# Tuning an antibody Fv against ribosomal protein bS18

The target is bS18, a protein of the bacterial small ribosomal subunit. Every structure and effect on binding described here comes from computation rather than experiment.

Target sequence: MRNAGGAKHCRFTQNPELVKEIDYKNTNFLRKFITERGKILPSRISGNSAKYQRLVSREIRKARTMALLPYCATEY

Starting Fv: VH: QVQLVQSGAEVKKPGASVKVSCKASGYTFTYFNIHWVRQAPGQGLEWMGYIAPAIGETKYNEKFRGKATMTSDTSASTAYMELSSLRSDDTAVYYCARNGNQRSAFLYWGQGTTVTVSS VL: DIVMTQSPSTLSASVGDRVTITCKASQDIYNDLAWYQQKPGKAPKLLISDGNILQSGVPSRFSGSGSGTEFTLTISSLQPDDFATYFCQQDVSSPYTFGQGTKLEIK

A model of the two together, with the target as the first chain:
């Protein structure tokens, strides 16, 4: 279970090197920020700052467009 | 149910190459990367890399760059790993693995393919 | 590369014992740690993901705890079926490295 939280434990603020992992082709990493039903986790659950939540969301949506990730569980 | 079925054991001489297959079933093949993990006799597990089948993109552990080549055939739902210029220290069990639906940890594993390199 | 160090390397215990295995990461891995069980001749089996999430079908005597750089796997009452080697793995960033393993033996 992922702990709720705000920017104080945002991994991307703590370790900027991880920003390179936010890439639509890196679906293994992006899945950390998706629910079991395939929806994007809200920032209070993901722990991402607003900046990095927007970036993660953008790359997830791009991956969906490229058929690398489903939009929801019903696409399995 | 998700299954990963690997090709059978191989015995090779130094300098040869080998291509291990991993046939996936029970899910949409292009939605998940296939990872490869090596285990030398009596040793621990080493992540070798992955292939993203939808786009053919690979990511390698630098230790295995140049040794391993990962490919896939989406129409056959099969991932491949080719090991080149085999040496005796390439003797190992090679596993393919896939993460769970919502997690990155490896929930599904192939049965393993033993590659033995002997002179 | 993130180095994962397990302790102990070998652990001897009796049926019914509480067993704890430790995994340390060389840098912060948040909660991105998995525990696997492996029996001889078999593929690894995922026990715990994300530090503390028990996988379906895994007995409740297994539990995980920790965050950041130090994680533990606990078996609350050791059973004969638990003889195996246990591996931790970080999945924060590639290469997705494993610990060296902990072999659990019955006295």
């Amino acid at each position: 279970m992922r702990n709720a939280g705000g920017a104080k434990h945002c991994r991307f603020t703590q370790n900027p090197e991880l920003v390179k992992e936010i890439d639509y082709k890196n679906t293994n990493f992006l899945r950390k920020f998706i629910t079991e039903r395939g929806k994007i986790l809200p920032s209070r659950i993901s722990g991402n700052s607003a900046k990095y939540q927007r970036l993660v969301s953008r790359e997830i949506r791009k991956a969906r467009t490229m058929a690398l990730l489903p939009y929801c569980a019903t696409e399995y | 149910q998700v299954q990963l079925v690997q090709s059978g054991a191989e015995v090779k001489k130094p300098g040869a190459s080998v291509k291990v297959s991993c046939k996936a079933s029970g899910y949409t093949f292009t939605y998940f990367n296939i990872h490869w993990v090596r285990q030398a006799p009596g040793q621990g597990l080493e992540w070798m890399g992955y292939i993203a089948p939808a786009i053919g993109e690979t990511k390698y552990n630098e230790k295995f760059r140049g040794k391993a080549t990962m490919t896939s055939d989406t129409s056959a739902s099969t991932a491949y790993m080719e090991l080149s210029s085999l040496r005796s220290d390439d003797t190992a069990v090679y596993y393919c693995a896939r993460n769970g639906n919502q997690r990155s940890a490896f929930l599904y594993w192939g049965q393993g393919t033993t590659v033995t390199v002997s002179s | 590369d993130i180095v994962m160090t397990q302790s102990p390397s070998t652990l001897s215990a009796s049926v019914g014992d509480r067993v704890t295995i430790t995994c340390k990461a060389s840098q912060d891995i948040y909660n991105d740690l998995a525990w696997y069980q492996q029996k001889p001749g078999k593929a690894p089996k995922l026990l715990i993901s994300d530090g503390n999430i028990l996988q379906s079908g895994v007995p409740s005597r297994f539990s995980g705890s920790g965050s950041g750089t130090e994680f533990t796997l606990t078996i609350s009452s050791l059973q004969p079926d638990d003889f195996a080697t246990y591996f931790c793995q970080q999945d924060v960033s590639s290469p997705y490295t494993f610990g060296q393993g902990t072999k659990l033996e019955i006295k």

Numbering is sequential along each chain, not by an antibody scheme. Antibody residues are labelled VH or VL, and unlabelled residues belong to the target.

In the starting model, VH Tyr31 lies against the loop from Ala67 to Pro70, and VH Ile55 rests on Lys25 and Leu68. CDR-H3 reaches Asn28, Arg31, Lys32, Thr35 and Glu36. VL Asp32 forms salt bridges with Arg11 and Lys32, and VL Asp91 also pairs with Lys32. Each mutant is built on, and compared with, the best design so far, called the template.

## 1. VH p.Glu57Tyr/p.Asn99Ile

VH Glu57 in CDR-H2 rests against Lys25, while VH Asn99 in CDR-H3 only grazes Asn28 and Arg31. The prediction classifies this mutant as affinity-enhancing, and it becomes the template.

VH Tyr57 stays on Lys25, and VH Ile99 settles against Asn28 and Arg31. Closer nonpolar packing may explain the gain, though neither substitution is isolated here.

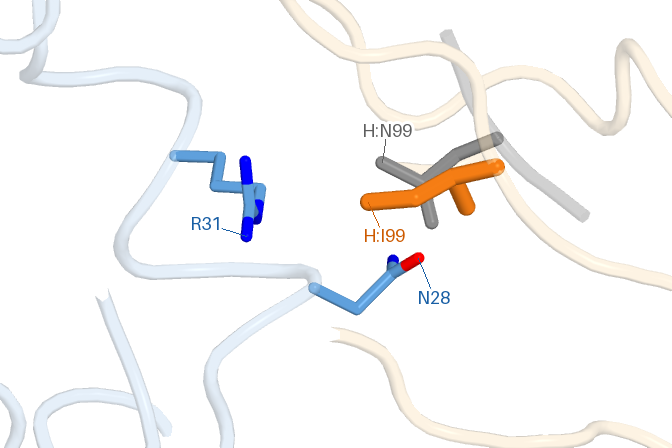
VH p.Asn99Ile beside Asn28 and Arg31, with the old side chain gray, the new one orange and target residues blue. These views use one predicted model apiece and draw its polar contacts as dashes; a bond that most other predictions lack is treated as absent in the text.

## 2. VH p.Tyr57Glu/p.Gln102Thr

VH Tyr57 contacts Lys25, and VH Gln102 in CDR-H3 contacts Glu36. Predicted binding is diminished by the pair, so the template stands.

Both replacements keep those partners, leaving no clear explanation in the contacts. The smaller side chains may simply cover less target surface.

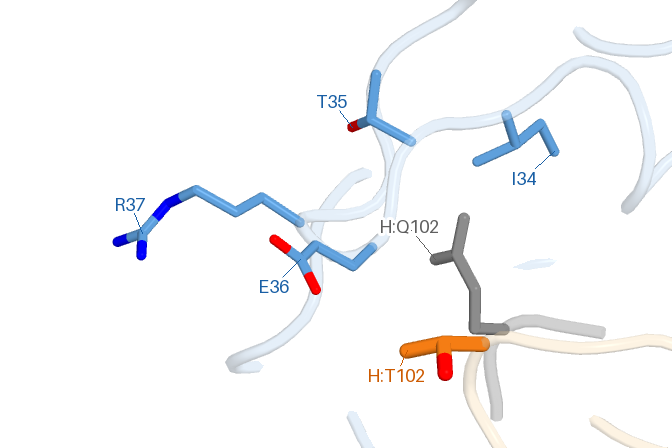
VH p.Gln102Thr with Ile34, Thr35, Glu36 and Arg37.

## 3. VH p.Tyr50Ser/p.Tyr57Gln/p.Ser104Gln

In CDR-H2, VH Tyr50 brushes Lys25 and Asn26, and VH Tyr57 leans on Lys25. VH Ser104 in CDR-H3 hydrogen-bonds to the Asn28 backbone. The mutant underperforms the template in modelled binding.

VH Gln104 engages Asn28 and Lys32, but VH Ser50 loses contact and VH Gln57 hardly reaches Lys25. Removing aromatic surface near that lysine plausibly outweighs the additions.

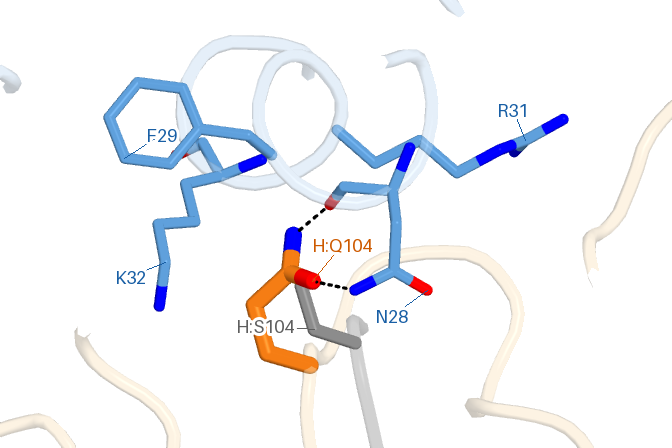
VH p.Ser104Gln with Asn28, Phe29, Arg31 and Lys32.

## 4. VH p.Tyr31Met/p.Ala52Trp/p.Ala54Trp

VH Tyr31 in CDR-H1 covers Ala67, Leu69 and Pro70, and its backbone hydrogen-bonds to Arg31. In CDR-H2, VH Ala52 skims Lys25 and Leu68, and VH Ala54 meets Leu68. In the model, these substitutions seem to strongly disfavor complex formation.

The tryptophans reach Met66, with VH Trp52 also on Tyr24 and Lys25. However, VH Met31 retains only faint contact, and VH Ile55 leaves Leu68. The added bulk may displace a better-fitting arrangement.

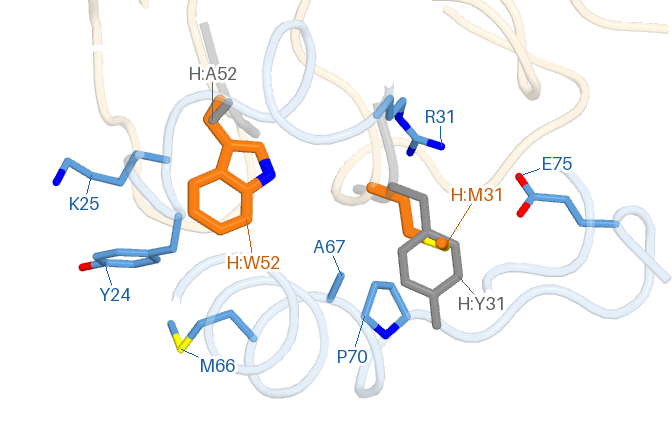
VH p.Tyr31Met/p.Ala52Trp with Tyr24, Lys25, Arg31, Met66, Ala67 and Pro70.

## 5. VL p.Asp32Leu

VL Asp32 in CDR-L1 forms salt bridges with Arg11 and Lys32. The computed classification is strongly affinity-reducing.

Leucine still touches Lys32, but both bridges disappear. Since the two side chains are similarly branched, the negative charge is probably what this basic patch needs.

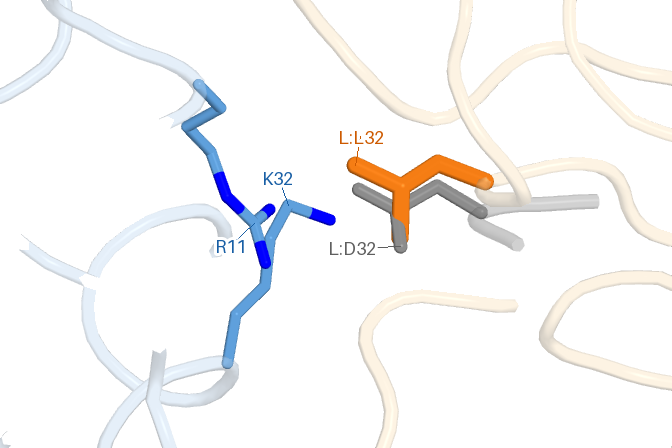
VL p.Asp32Leu with Arg11 and Lys32.

## 6. VH p.Asn101Gln/p.Gln102Tyr and VL p.Asp28Leu

In CDR-H3, the VH Asn101 backbone hydrogen-bonds to Arg31, and VH Gln102 contacts Glu36. VL Asp28 in CDR-L1 grazes Gln14. Predicted binding is enhanced, and all three substitutions enter the template.

VH Gln101 now meets Tyr76, VH Tyr102 spans Thr35 and Glu36, and VL Leu28 remains peripheral. Broader coverage by CDR-H3 is a likely reason, although individual contributions cannot be separated.

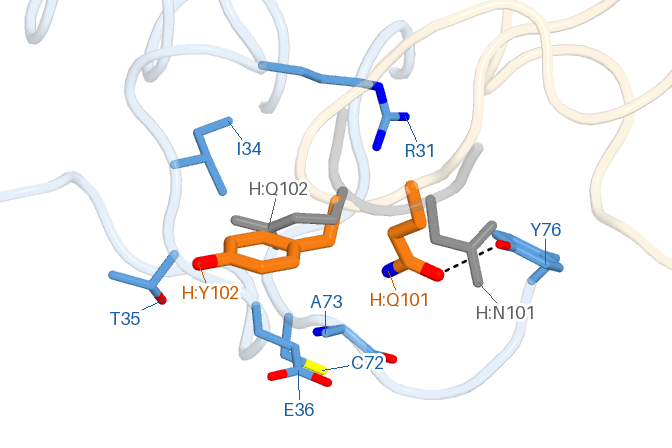
VH p.Asn101Gln/p.Gln102Tyr with Arg31, Thr35, Glu36, Ala73 and Tyr76.

## 7. VH p.His35Thr/p.Arg98Phe and VL p.Ser93Tyr

VH His35 in CDR-H1 brushes Asn28, VH Arg98 in CDR-H3 has no persistent target partner, and VL Ser93 in CDR-L3 contacts Glu21. The mutant's modelled binding falls far below the template's.

VL Tyr93 meets Leu18 instead of Glu21, while contacts at the VH positions change little. That hardly explains so large a loss; disturbed support for the antibody loops is one possibility.

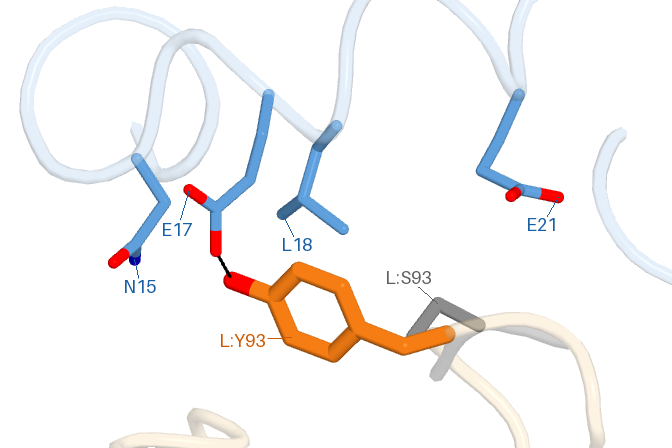
VL p.Ser93Tyr with Asn15, Glu17, Leu18 and Glu21.

## 8. VH p.Ala54Gly

VH Ala54 sits against Leu68. Relative to the template, glycine is predicted to favor complex formation, and it is carried forward.

The local contact weakens, but others appear: VH Thr30 and VH Gln101 hydrogen-bond to the backbones of Ala67 and Thr74, respectively, and VH Arg98 forms a salt bridge with Glu75. Removing a methyl group may provide the room or backbone freedom for the wider interface to settle.

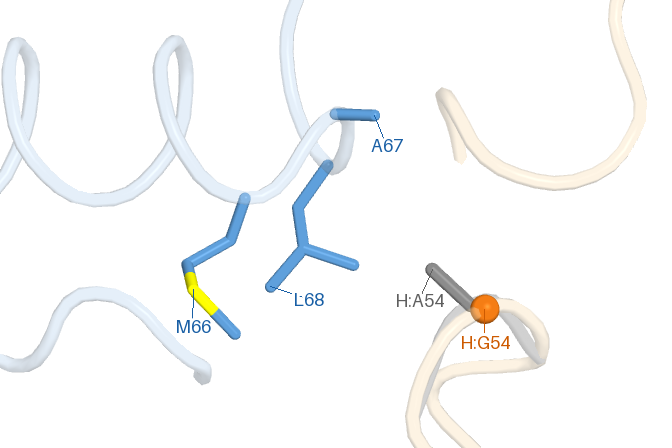
VH p.Ala54Gly with Met66, Ala67 and Leu68.

## 9. VH p.Tyr31Gly/p.Ile99Thr and VL p.Tyr30Phe

VH Tyr31 covers Ala67 through Pro70, and VH Ile99 contacts Asn28 and Arg31. VL Tyr30 in CDR-L1 lies on Arg11 and Leu18, hydrogen-bonding to Gln14 and the Arg11 backbone. This mutant is predicted to be strongly affinity-reducing.

VH Gly31 keeps the backbone bond to Arg31 but loses the loop. VH Thr99 trades packing for a hydrogen bond to Arg31, and VL Phe30 packs without hydrogen bonds. Any of these losses could contribute.

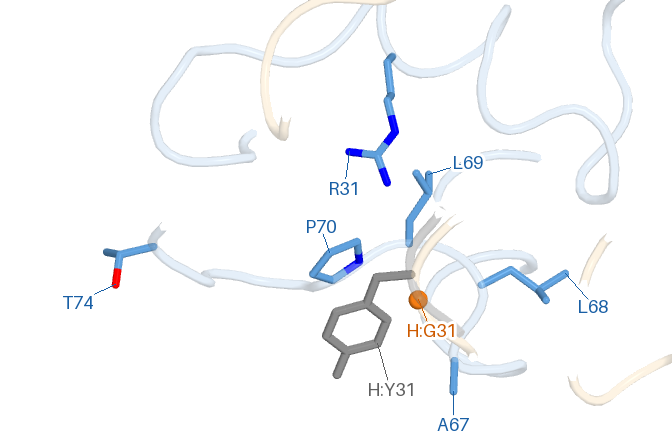
VH p.Tyr31Gly with Arg31, Ala67, Leu68, Leu69 and Pro70.

## 10. VH p.Tyr31Gly

Here the VH Tyr31 side chain, lying along Ala67 through Pro70, is removed on its own. Computed binding is greatly diminished.

Glycine only grazes Arg31 and Leu68, and the bonds gained in mutant 8 vanish. This substitution alone suffices for a large loss, suggesting that the ring both covers a nonpolar patch and steadies neighboring contacts.

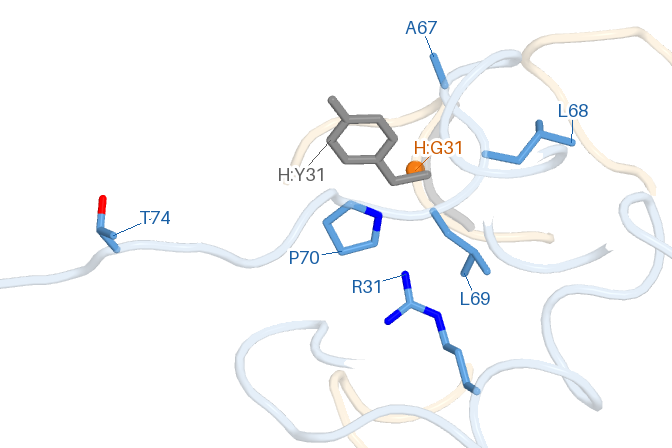
VH p.Tyr31Gly with Arg31, Ala67 through Pro70, and Thr74.

## 11. VH p.Tyr102Phe

VH Tyr102 lies across Thr35 and Glu36. The phenylalanine variant underperforms the template in predicted binding.

Its ring keeps the same partners, so the contacts do not explain the result. The tyrosine hydroxyl may better suit these polar surroundings.

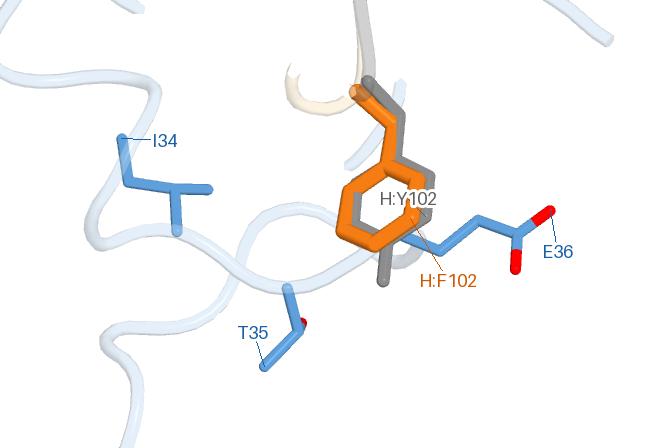
VH p.Tyr102Phe with Ile34, Thr35 and Glu36.

## 12. VH p.Ile55Met and VL p.Asp91Gln

VH Ile55 in CDR-H2 touches Lys25 and Leu68. VL Asp91 in CDR-L3 holds Lys32 through a salt bridge and a backbone hydrogen bond. The pair is computed to strongly disfavor complex formation.

VH Met55 exchanges Lys25 for Met66, and VL Gln91 retains only the backbone bond. The bridge from VH Arg98 to Glu75 also breaks. Altered shape and lost charge may both matter.

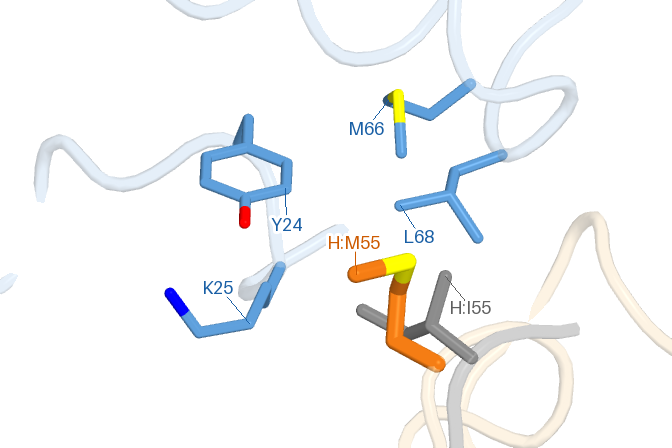
VH p.Ile55Met with Tyr24, Lys25, Met66 and Leu68.

## 13. VH p.Ile55Phe

VH Ile55, resting on Lys25 and Leu68, now changes alone. The predicted classification is strongly affinity-reducing.

Like methionine, phenylalanine keeps Leu68 but shifts from Lys25 to Met66. Hydrogen bonds to the Lys25 and Ala67 backbones disappear, as does the Glu75 salt bridge. Hydrophobicity alone appears insufficient, and the compact, branched shape of isoleucine probably fits better.

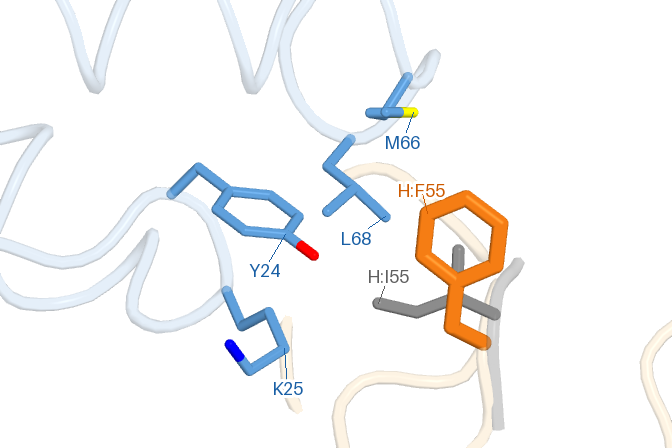
VH p.Ile55Phe with Tyr24, Lys25, Met66 and Leu68.

## 14. VH p.Tyr108Asn and VL p.Asp91Glu/p.Ser94Arg

VH Tyr108 in CDR-H3 skims Glu75. In CDR-L3, VL Asp91 pairs with Lys32, and VL Ser94 brushes Lys20 and Glu21. Modelled binding is diminished by these substitutions.

VL Glu91 preserves its bridge, and VL Arg94 adds one to Glu21. However, VH Asn108 loses contact, and VH Gln101 loosens from Thr74 and Glu75. The new charge pair apparently cannot offset costs elsewhere.

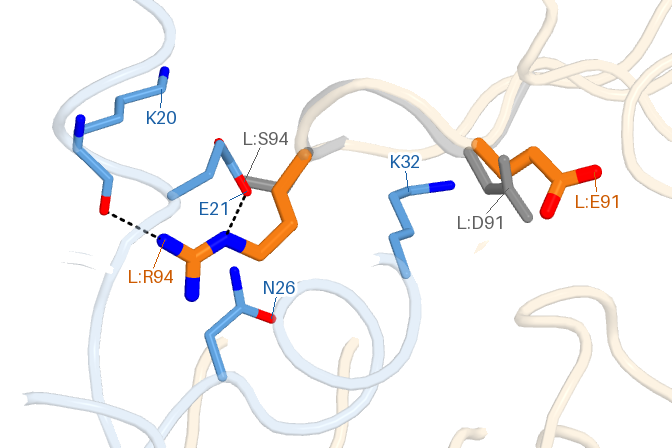
VL p.Asp91Glu/p.Ser94Arg with Lys20, Glu21, Asn26 and Lys32.

## 15. VH p.Asn33Tyr/p.Tyr50Leu/p.Gly100Ile

VH Asn33 in CDR-H1 hydrogen-bonds to the Lys25 backbone. VH Tyr50 lightly touches Lys25 and Asn26, and VH Gly100 in CDR-H3 grazes Arg31. The mutant's predicted binding trails the template's by a wide margin.

VH Tyr33 bonds to the backbone from Lys25 to Thr27, but neither VH Leu50 nor VH Ile100 holds a target contact. The Ala67 hydrogen bond and Glu75 bridge are lost. Larger side chains may rearrange the loops, though no single substitution can be blamed.

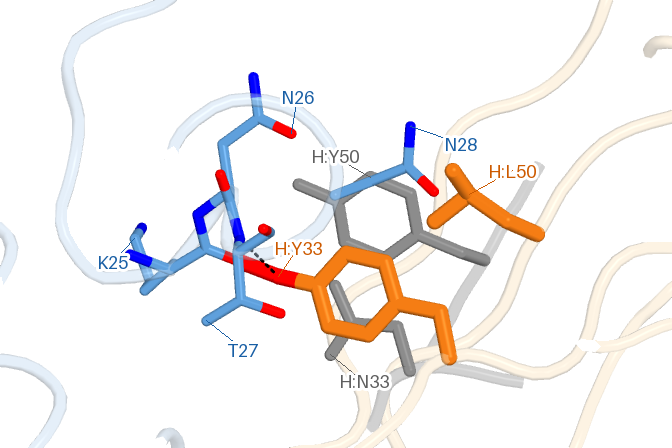
VH p.Asn33Tyr/p.Tyr50Leu with Lys25, Asn26, Thr27 and Asn28.

## 16. VH p.Ile55Val/p.Arg98Thr and VL p.Ser94Thr

VH Ile55 contacts Lys25 and Leu68, VH Arg98 pairs with Glu75, and VL Ser94 skims Lys20 and Glu21. Relative to the template, the combination is expected to disfavor complex formation.

VH Val55 keeps both partners, and VL Thr94 adds hydrogen bonds to Lys20 and Glu21. VH Thr98 loses the salt bridge, while VH Gln101 loses its bonds to the Thr74 and Glu75 backbones. A looser hold on the target's C-terminal end is a plausible cause.

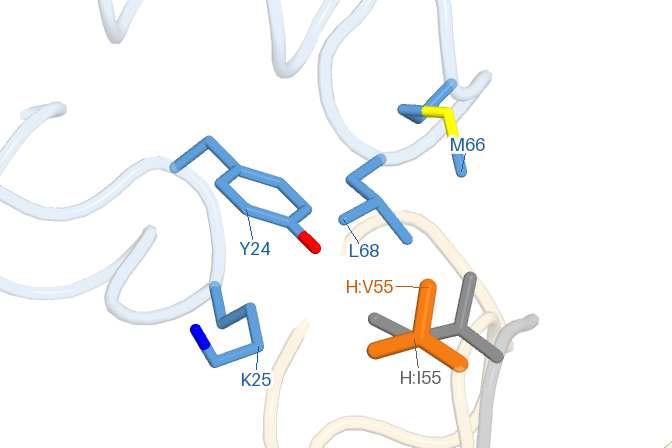
VH p.Ile55Val with Tyr24, Lys25, Met66 and Leu68.

## The resulting design

The best design is mutant 8, which carries VH p.Ala54Gly/p.Glu57Tyr/p.Asn99Ile/p.Asn101Gln/p.Gln102Tyr and VL p.Asp28Leu. Its predicted binding is far better than that of the starting Fv, and its interface is modelled with confidence.

Final Fv: VH: QVQLVQSGAEVKKPGASVKVSCKASGYTFTYFNIHWVRQAPGQGLEWMGYIAPGIGYTKYNEKFRGKATMTSDTSASTAYMELSSLRSDDTAVYYCARIGQYRSAFLYWGQGTTVTVSS VL: DIVMTQSPSTLSASVGDRVTITCKASQLIYNDLAWYQQKPGKAPKLLISDGNILQSGVPSRFSGSGSGTEFTLTISSLQPDDFATYFCQQDVSSPYTFGQGTKLEIK

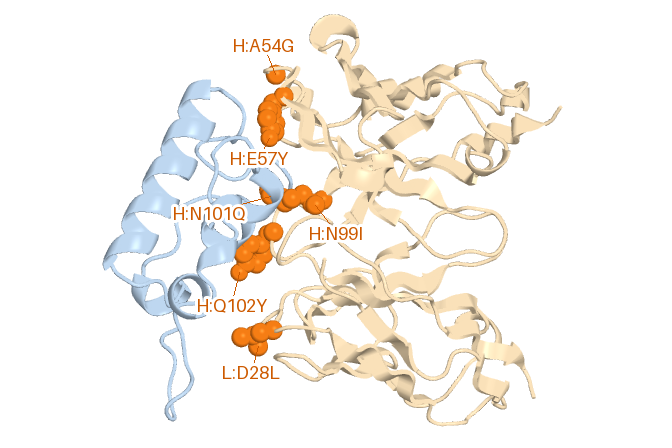
The whole final complex, with the target pale blue, the antibody pale orange and side chains that differ from the start as orange spheres.

## What bS18 wants from a binder

The predictions favor tyrosine at VH position 31 over the nonpolar Ala67 to Pro70 loop, isoleucine at VH 55 against Lys25 and Leu68, and aspartate at VL 32 facing Arg11 and Lys32. They also prefer glycine to alanine at VH 54, and tyrosine to phenylalanine at VH 102 beside Thr35 and Glu36. Single substitutions support each of these choices.

Combined substitutions give less direct support for VH Tyr57 on Lys25, VH Ile99 on Asn28 and Arg31, an acidic residue at VL 91 near Lys32, and VH Arg98 and VH Gln101 along the C-terminal end.

The models argue against stripping the ring from VH 31, neutralizing VL 32 or crowding CDR-H2 with bulky side chains. They also caution against accepting new hydrogen bonds or salt bridges at the expense of established contacts.